# Fitting a minibinder to a DeoR sensor domain

This site posed a mixed chemical problem: a binder had to satisfy the backbone hydrogen-bonding groups of an exposed strand, cover the greasy side chains beside it, and accommodate the charges around the rim. The target was a DeoR C-terminal sensor domain-containing protein from Bacillota.

Target sequence: MKKEKTTDIAANLIKDGDTIYLDSGSTCSILFKKILGKKITIYTSNTDIFSVSGEILAEVIILGGKFNPMNSSLSGSLTENLLKNLYFNKSFLGANGIDEKLGVTTPTIEEANKKRLVEEHSDQVYLVCDSSKFHNLSNVKAFDLKDVAIVSDKTDDKISEKVSLIVK

Starting binder, 74 residues: MAKRYSPEEAKAGFEAFFARAHRLSEEGKSVEDARALFEELRAKLAAQFPLALPVEAKPSGRGFYFMLRVRRLN

All structures, and every verdict on whether binding rose, fell or held, were computed rather than measured.

In the starting model, the binder's third strand paired with the target backbone at Val60, Ile62 and Gly64, while its first helix covered target Thr47, Phe50, Phe67 and Leu74. Each design below modified the best binder so far, the incumbent.

## 1. His22Arg

With His22Arg engineered into the binder, the target was predicted to find it a far looser partner. In the first helix, His22 had rested against target Gly65 and Lys66; the variant could not be placed reliably. A long, positive side chain plausibly made a poor substitute for a ring beside that lysine.

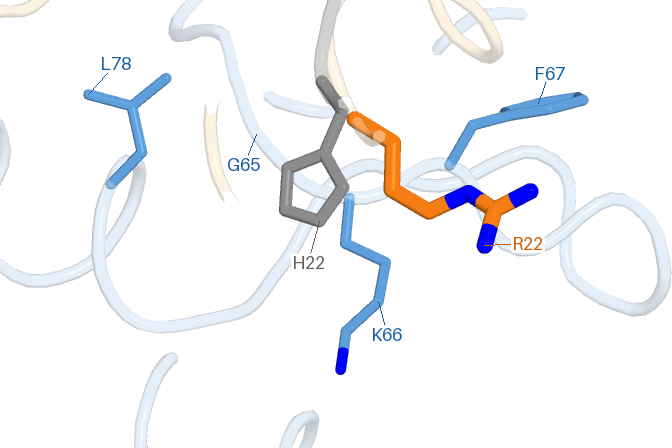
His22Arg near target Gly65, Lys66, Phe67 and Leu78, with the old side chain gray, the new one orange and target residues blue. Only one of the repeated predictions is pictured each time, with dashes for its possible hydrogen bonds; only those that persist from model to model count as bonds in the text.

## 2. Lys11Arg/Tyr65His

The Lys11Arg/Tyr65His substitutions left predicted affinity about the same, and the incumbent stayed. The binder's helical Lys11 had formed a salt bridge with target Asp48, hydrogen-bonded to Ser72 and touched Phe50, whereas arginine only grazed Asp48 and Ser72. On the pairing strand, His65 kept tyrosine's contact with target Leu82 and added Asn81. Binder Ala10 and Val70 also gained packing, so gains may have offset losses.

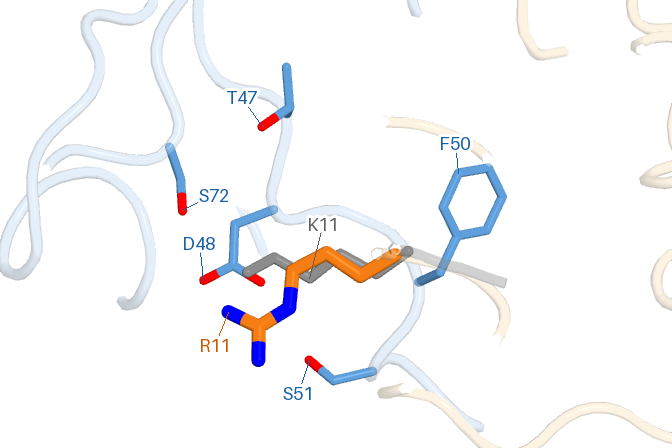
Lys11Arg beside target Asp48, Phe50 and Ser72.

## 3. Lys11Asn/Val70Tyr

Set against the incumbent, Lys11Asn/Val70Tyr fell far short in the predictions. No dependable binding geometry emerged. Asparagine could not supply the charge that had paired with target Asp48, and tyrosine may have been too bulky where the binder's strand residue Val70 had met target Phe50. Either change could have been responsible.

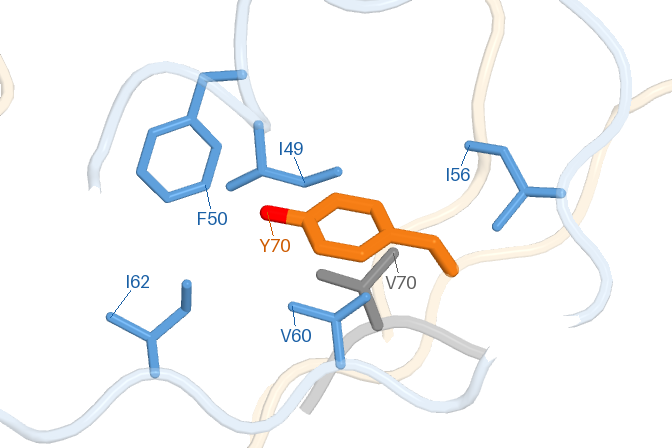
Val70Tyr among target Ile49, Phe50, Ile56, Val60 and Ile62.

## 4. Val70Gly

Building in Val70Gly made the binder a looser predicted partner. Valine had combined packing against target Phe50 with a backbone hydrogen bond to Val60. The variant's placement was uncertain, but glycine presumably sacrificed both the packing and valine's preference for strand geometry.

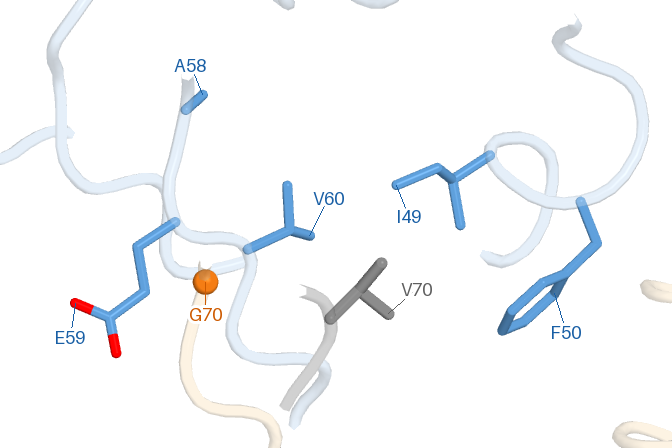
Val70Gly laid onto the earlier design's pose, near target Ile49, Phe50 and Val60.

## 5. His22Asp/Arg35Lys

The His22Asp/Arg35Lys pair compromised computed affinity. Aspartate removed the ring that had lain against target Gly65 and Lys66, while Arg35, in the binder's second helix, had made no lasting target contact. That made position 22 the likelier cause, although a double change without a trustworthy complex could not settle it.

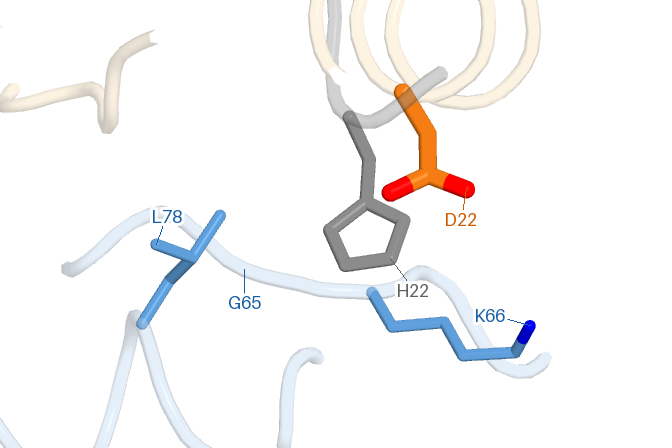
His22Asp with target Gly65, Lys66 and Leu78.

## 6. Ala19Gln/Val31Pro

Ala19Gln/Val31Pro outperformed the incumbent in predicted binding, and both substitutions were carried forward. Gln19 reached from the first helix to target Phe67, which alanine had not engaged. Position 31, in the second helix, stayed clear of the target.

Elsewhere, binder Glu15 gained a hydrogen bond to target Ser72, and binder Leu51 and Val70 picked up target Phe50 and Ile49 respectively, although binder Lys11 left Phe50. Covering more of Phe67 was a reasonable explanation, but neither substitution was tested alone.

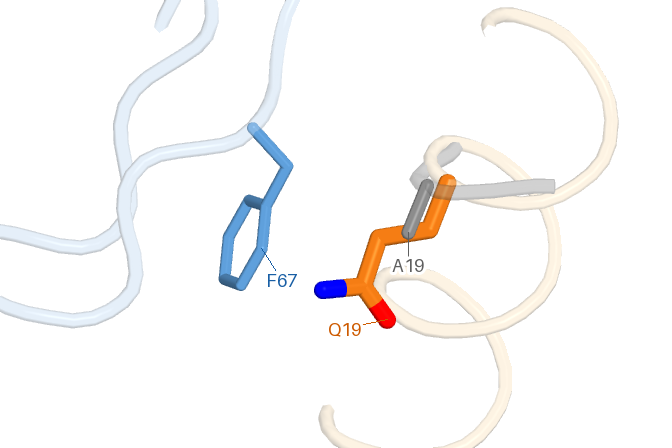
Ala19Gln beside target Phe67.

## 7. Pro7Ile/Phe18Met

With Pro7Ile/Phe18Met in its first helix, the binder was expected to hold the target far more loosely. Pro7 had only brushed target Phe50 and Ser51, but Phe18 had nestled against target Thr47, Ile62 and Leu74. Flexible methionine may have filled that space less well than a flat ring. The model offered no reliable arrangement, and the two effects remained entangled.

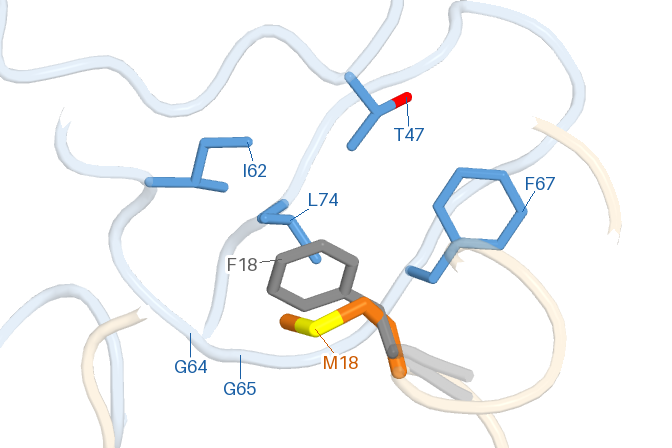
Phe18Met among target Thr47, Ile62, Phe67 and Leu74.

## 8. Leu68Ile

The Leu68Ile substitution lowered predicted affinity. This strand residue kept its backbone hydrogen bond to target Ile62 and even added packing there. However, binder Glu15 lost its bond to target Ser72, and binder Val70 lost target Ile49. Branching closer to the backbone may have nudged the surrounding interface out of place.

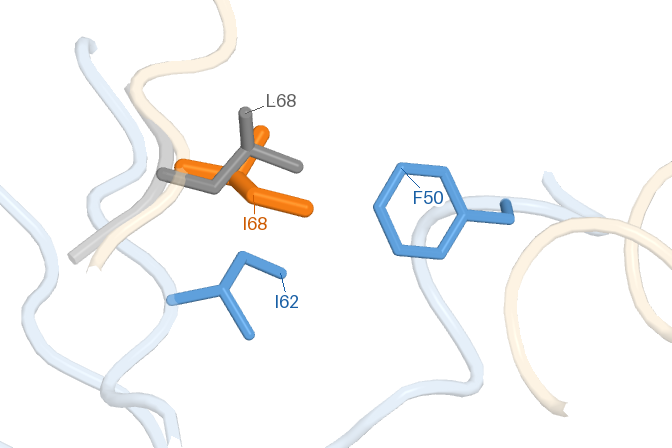
Leu68Ile beside target Phe50 and Ile62.

## 9. His22Tyr

Compared with the incumbent, His22Tyr came out ahead computationally and was kept. Tyrosine preserved the contacts with target Gly65 and Lys66 and extended to Leu78. The larger neutral ring apparently covered enough nonpolar surface to outweigh two lost contacts, binder Glu15 with target Ser72 and binder Phe49 with target Phe50.

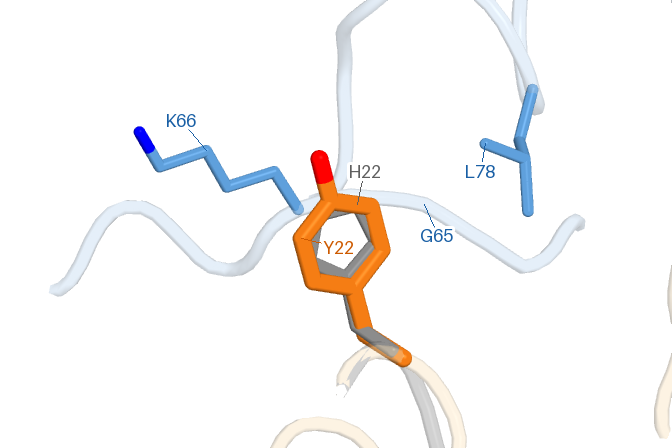
His22Tyr with target Gly65, Lys66 and Leu78.

## 10. Phe18Tyr

Once Phe18Tyr was introduced, the target had a much looser partner in the model. The ring still met target Ile62 and Leu74, added Phe50 and Gly64, and gained a hydrogen bond to the Ile62 backbone. Those contacts did not explain the loss. One possibility was the cost of burying a hydroxyl beside backbone already involved in strand pairing.

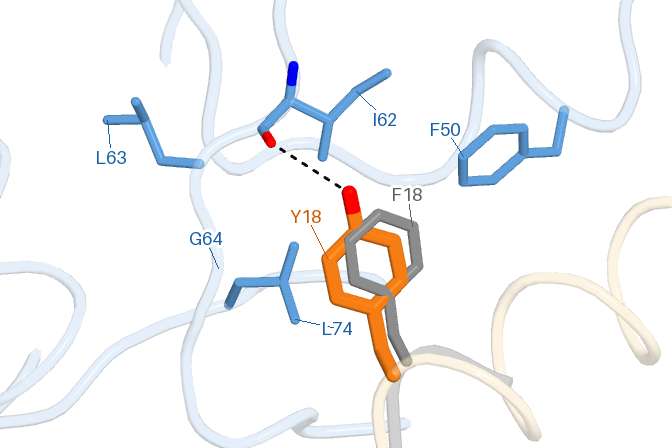
Phe18Tyr among target Phe50, Ile62, Gly64 and Leu74.

## 11. Tyr22Asp

The Tyr22Asp substitution sharply reduced computed affinity. It removed the ring spanning target Gly65, Lys66 and Leu78, and left the complex poorly defined. Since both charges had now fared badly here, aromatic packing seemed to matter more than complementing the target lysine.

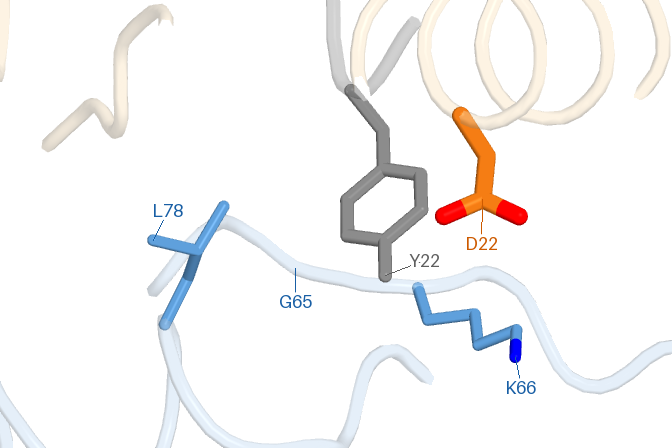
Tyr22Asp near target Gly65, Lys66 and Leu78.

## 12. Glu15Met

Glu15Met stood far below the incumbent in predicted binding. Glutamate, on the first helix, had touched target Thr47 and Phe67 and hydrogen-bonded to the threonine. Methionine retained only Phe67, and binder Lys11 stopped packing against target Asp48. The carboxylate probably helped organize this polar patch.

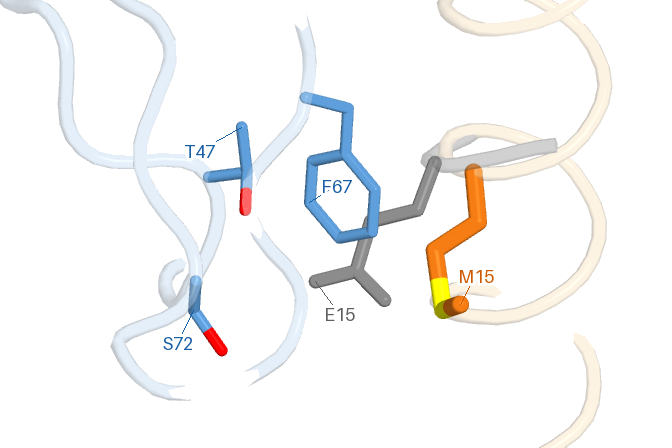
Glu15Met with target Thr47, Phe67 and Ser72.

## 13. Leu68Lys

Engineering in Leu68Lys gave a far weaker predicted partner. The binder shifted, and lysine merely skimmed target Glu59, Val60 and Ile61, without leucine's backbone bond to Ile62. Binder Phe66 also lost its backbone bond and packing with target Gly64, and binder Met67 lost Ile61. A charge facing this hydrophobic surface likely disrupted the strand pairing.

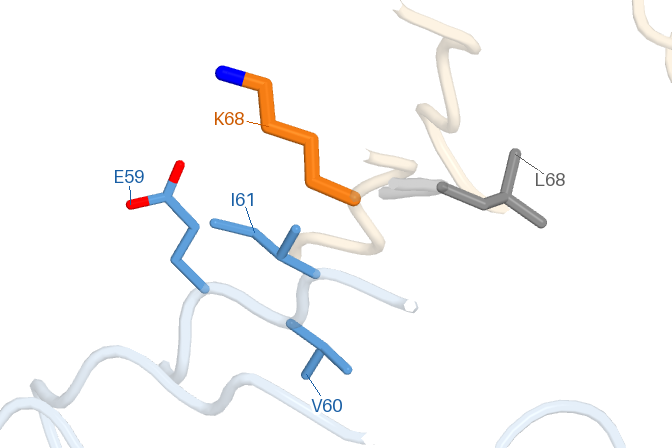
Leu68Lys near target Glu59, Val60 and Ile61, with the old binder laid onto the new pose.

## 14. Pro50Ile

The Pro50Ile substitution greatly boosted predicted affinity and joined the incumbent. Neither residue, in the binder's first strand, steadily touched the target. Binder Phe18 gained target Thr47, while binder Arg72 gained packing with target Ile56 and a hydrogen bond to the Gly54 backbone. Polar links from binder Lys11, Glu15 and Arg71 to target Ser72, Thr47 and Glu59, respectively, disappeared.

That trade did not clearly account for so large a gain. Replacing proline restores a backbone NH and may have let the binder's sheet settle more favorably.

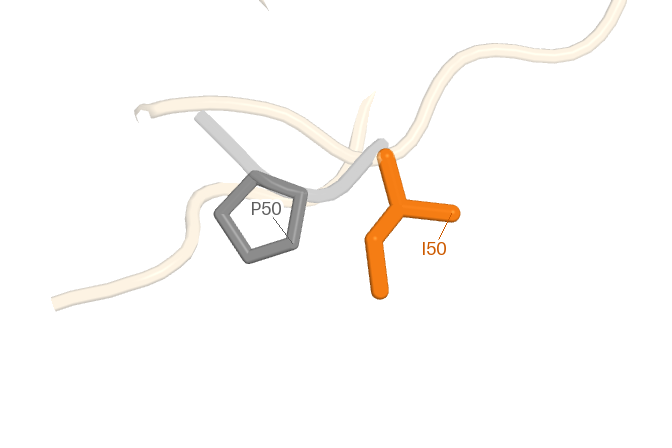
Pro50Ile, with the old binder laid onto the new pose and no target residue close enough to draw.

## 15. Met67Val/Arg69Asn

Against the incumbent, Met67Val/Arg69Asn was predicted to underperform by a wide margin. On the pairing strand, Met67 had covered target Ile61, Leu63 and Leu82; valine reached only Leu82. Arg69 had lain across target Ile61 and formed a salt bridge with Glu59, both of which asparagine scarcely reached. Either shortening, or both, could have caused the drop.

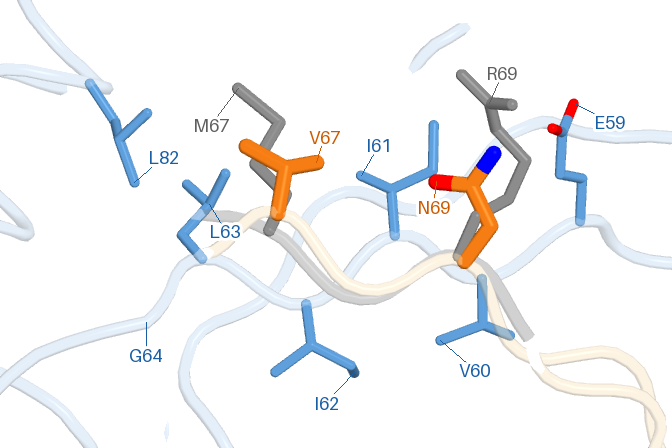
Met67Val/Arg69Asn facing target Glu59, Ile61, Leu63 and Leu82.

## 16. Tyr65Leu

With Tyr65Leu installed, the binder was an essentially unchanged partner by prediction, so the incumbent stayed. Leucine met the same target residues, Leu78, Asn81 and Leu82, suggesting that this strand position did not require a ring. Binder Phe66 replaced Tyr22 against target Leu78, while binder Phe18 lost target Thr47 and binder Arg72 lost its bond to target Gly54.

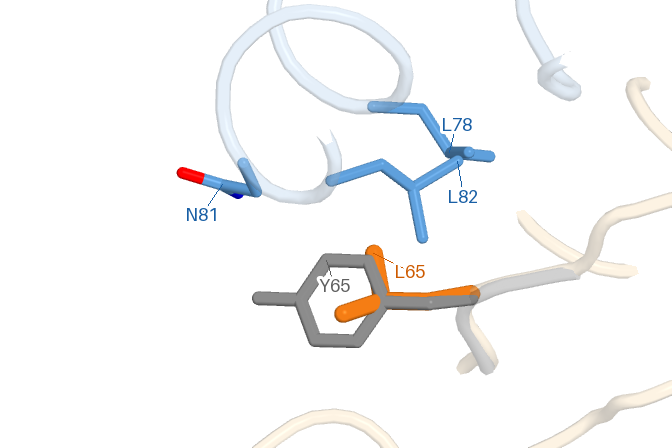
Tyr65Leu beside target Leu78, Asn81 and Leu82.

## What this target wants from a binder

The best design carried Ala19Gln/His22Tyr/Val31Pro/Pro50Ile. It was predicted to bind far better than the start, with a confidently modelled interface.

Final sequence: MAKRYSPEEAKAGFEAFFQRAYRLSEEGKSPEDARALFEELRAKLAAQFILALPVEAKPSGRGFYFMLRVRRLN

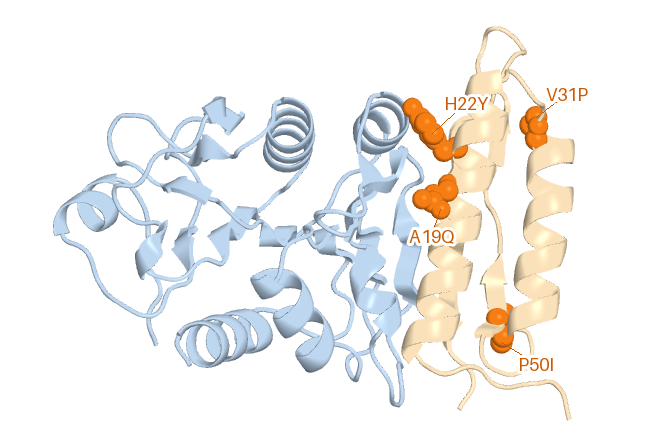
The final complex, with the target pale blue, the binder pale orange and side chains that differ from the start as orange spheres.

The predictions favored a binder strand paired through Phe66, Leu68 and Val70, with leucine preferred over isoleucine or lysine at 68 and valine over glycine at 70. Between them, the long Met67 and Arg69, tested only together, reached the target's hydrophobic patch and Glu59.

On the binder's helix, they favored glutamate at 15, phenylalanine at 18 and a neutral aromatic at 22, where tyrosine did best. Gln19 and Pro31 helped as a pair, and isoleucine beat proline at 50 despite lying outside the interface. Binder position 65 was more forgiving, accepting leucine, or histidine alongside Arg11.

The changes to avoid, by these predictions, were a charge at binder position 22, lysine at 68, a hydroxyl on the ring at 18, a nonpolar replacement at 15, and shortening the side chains in the middle of the pairing strand.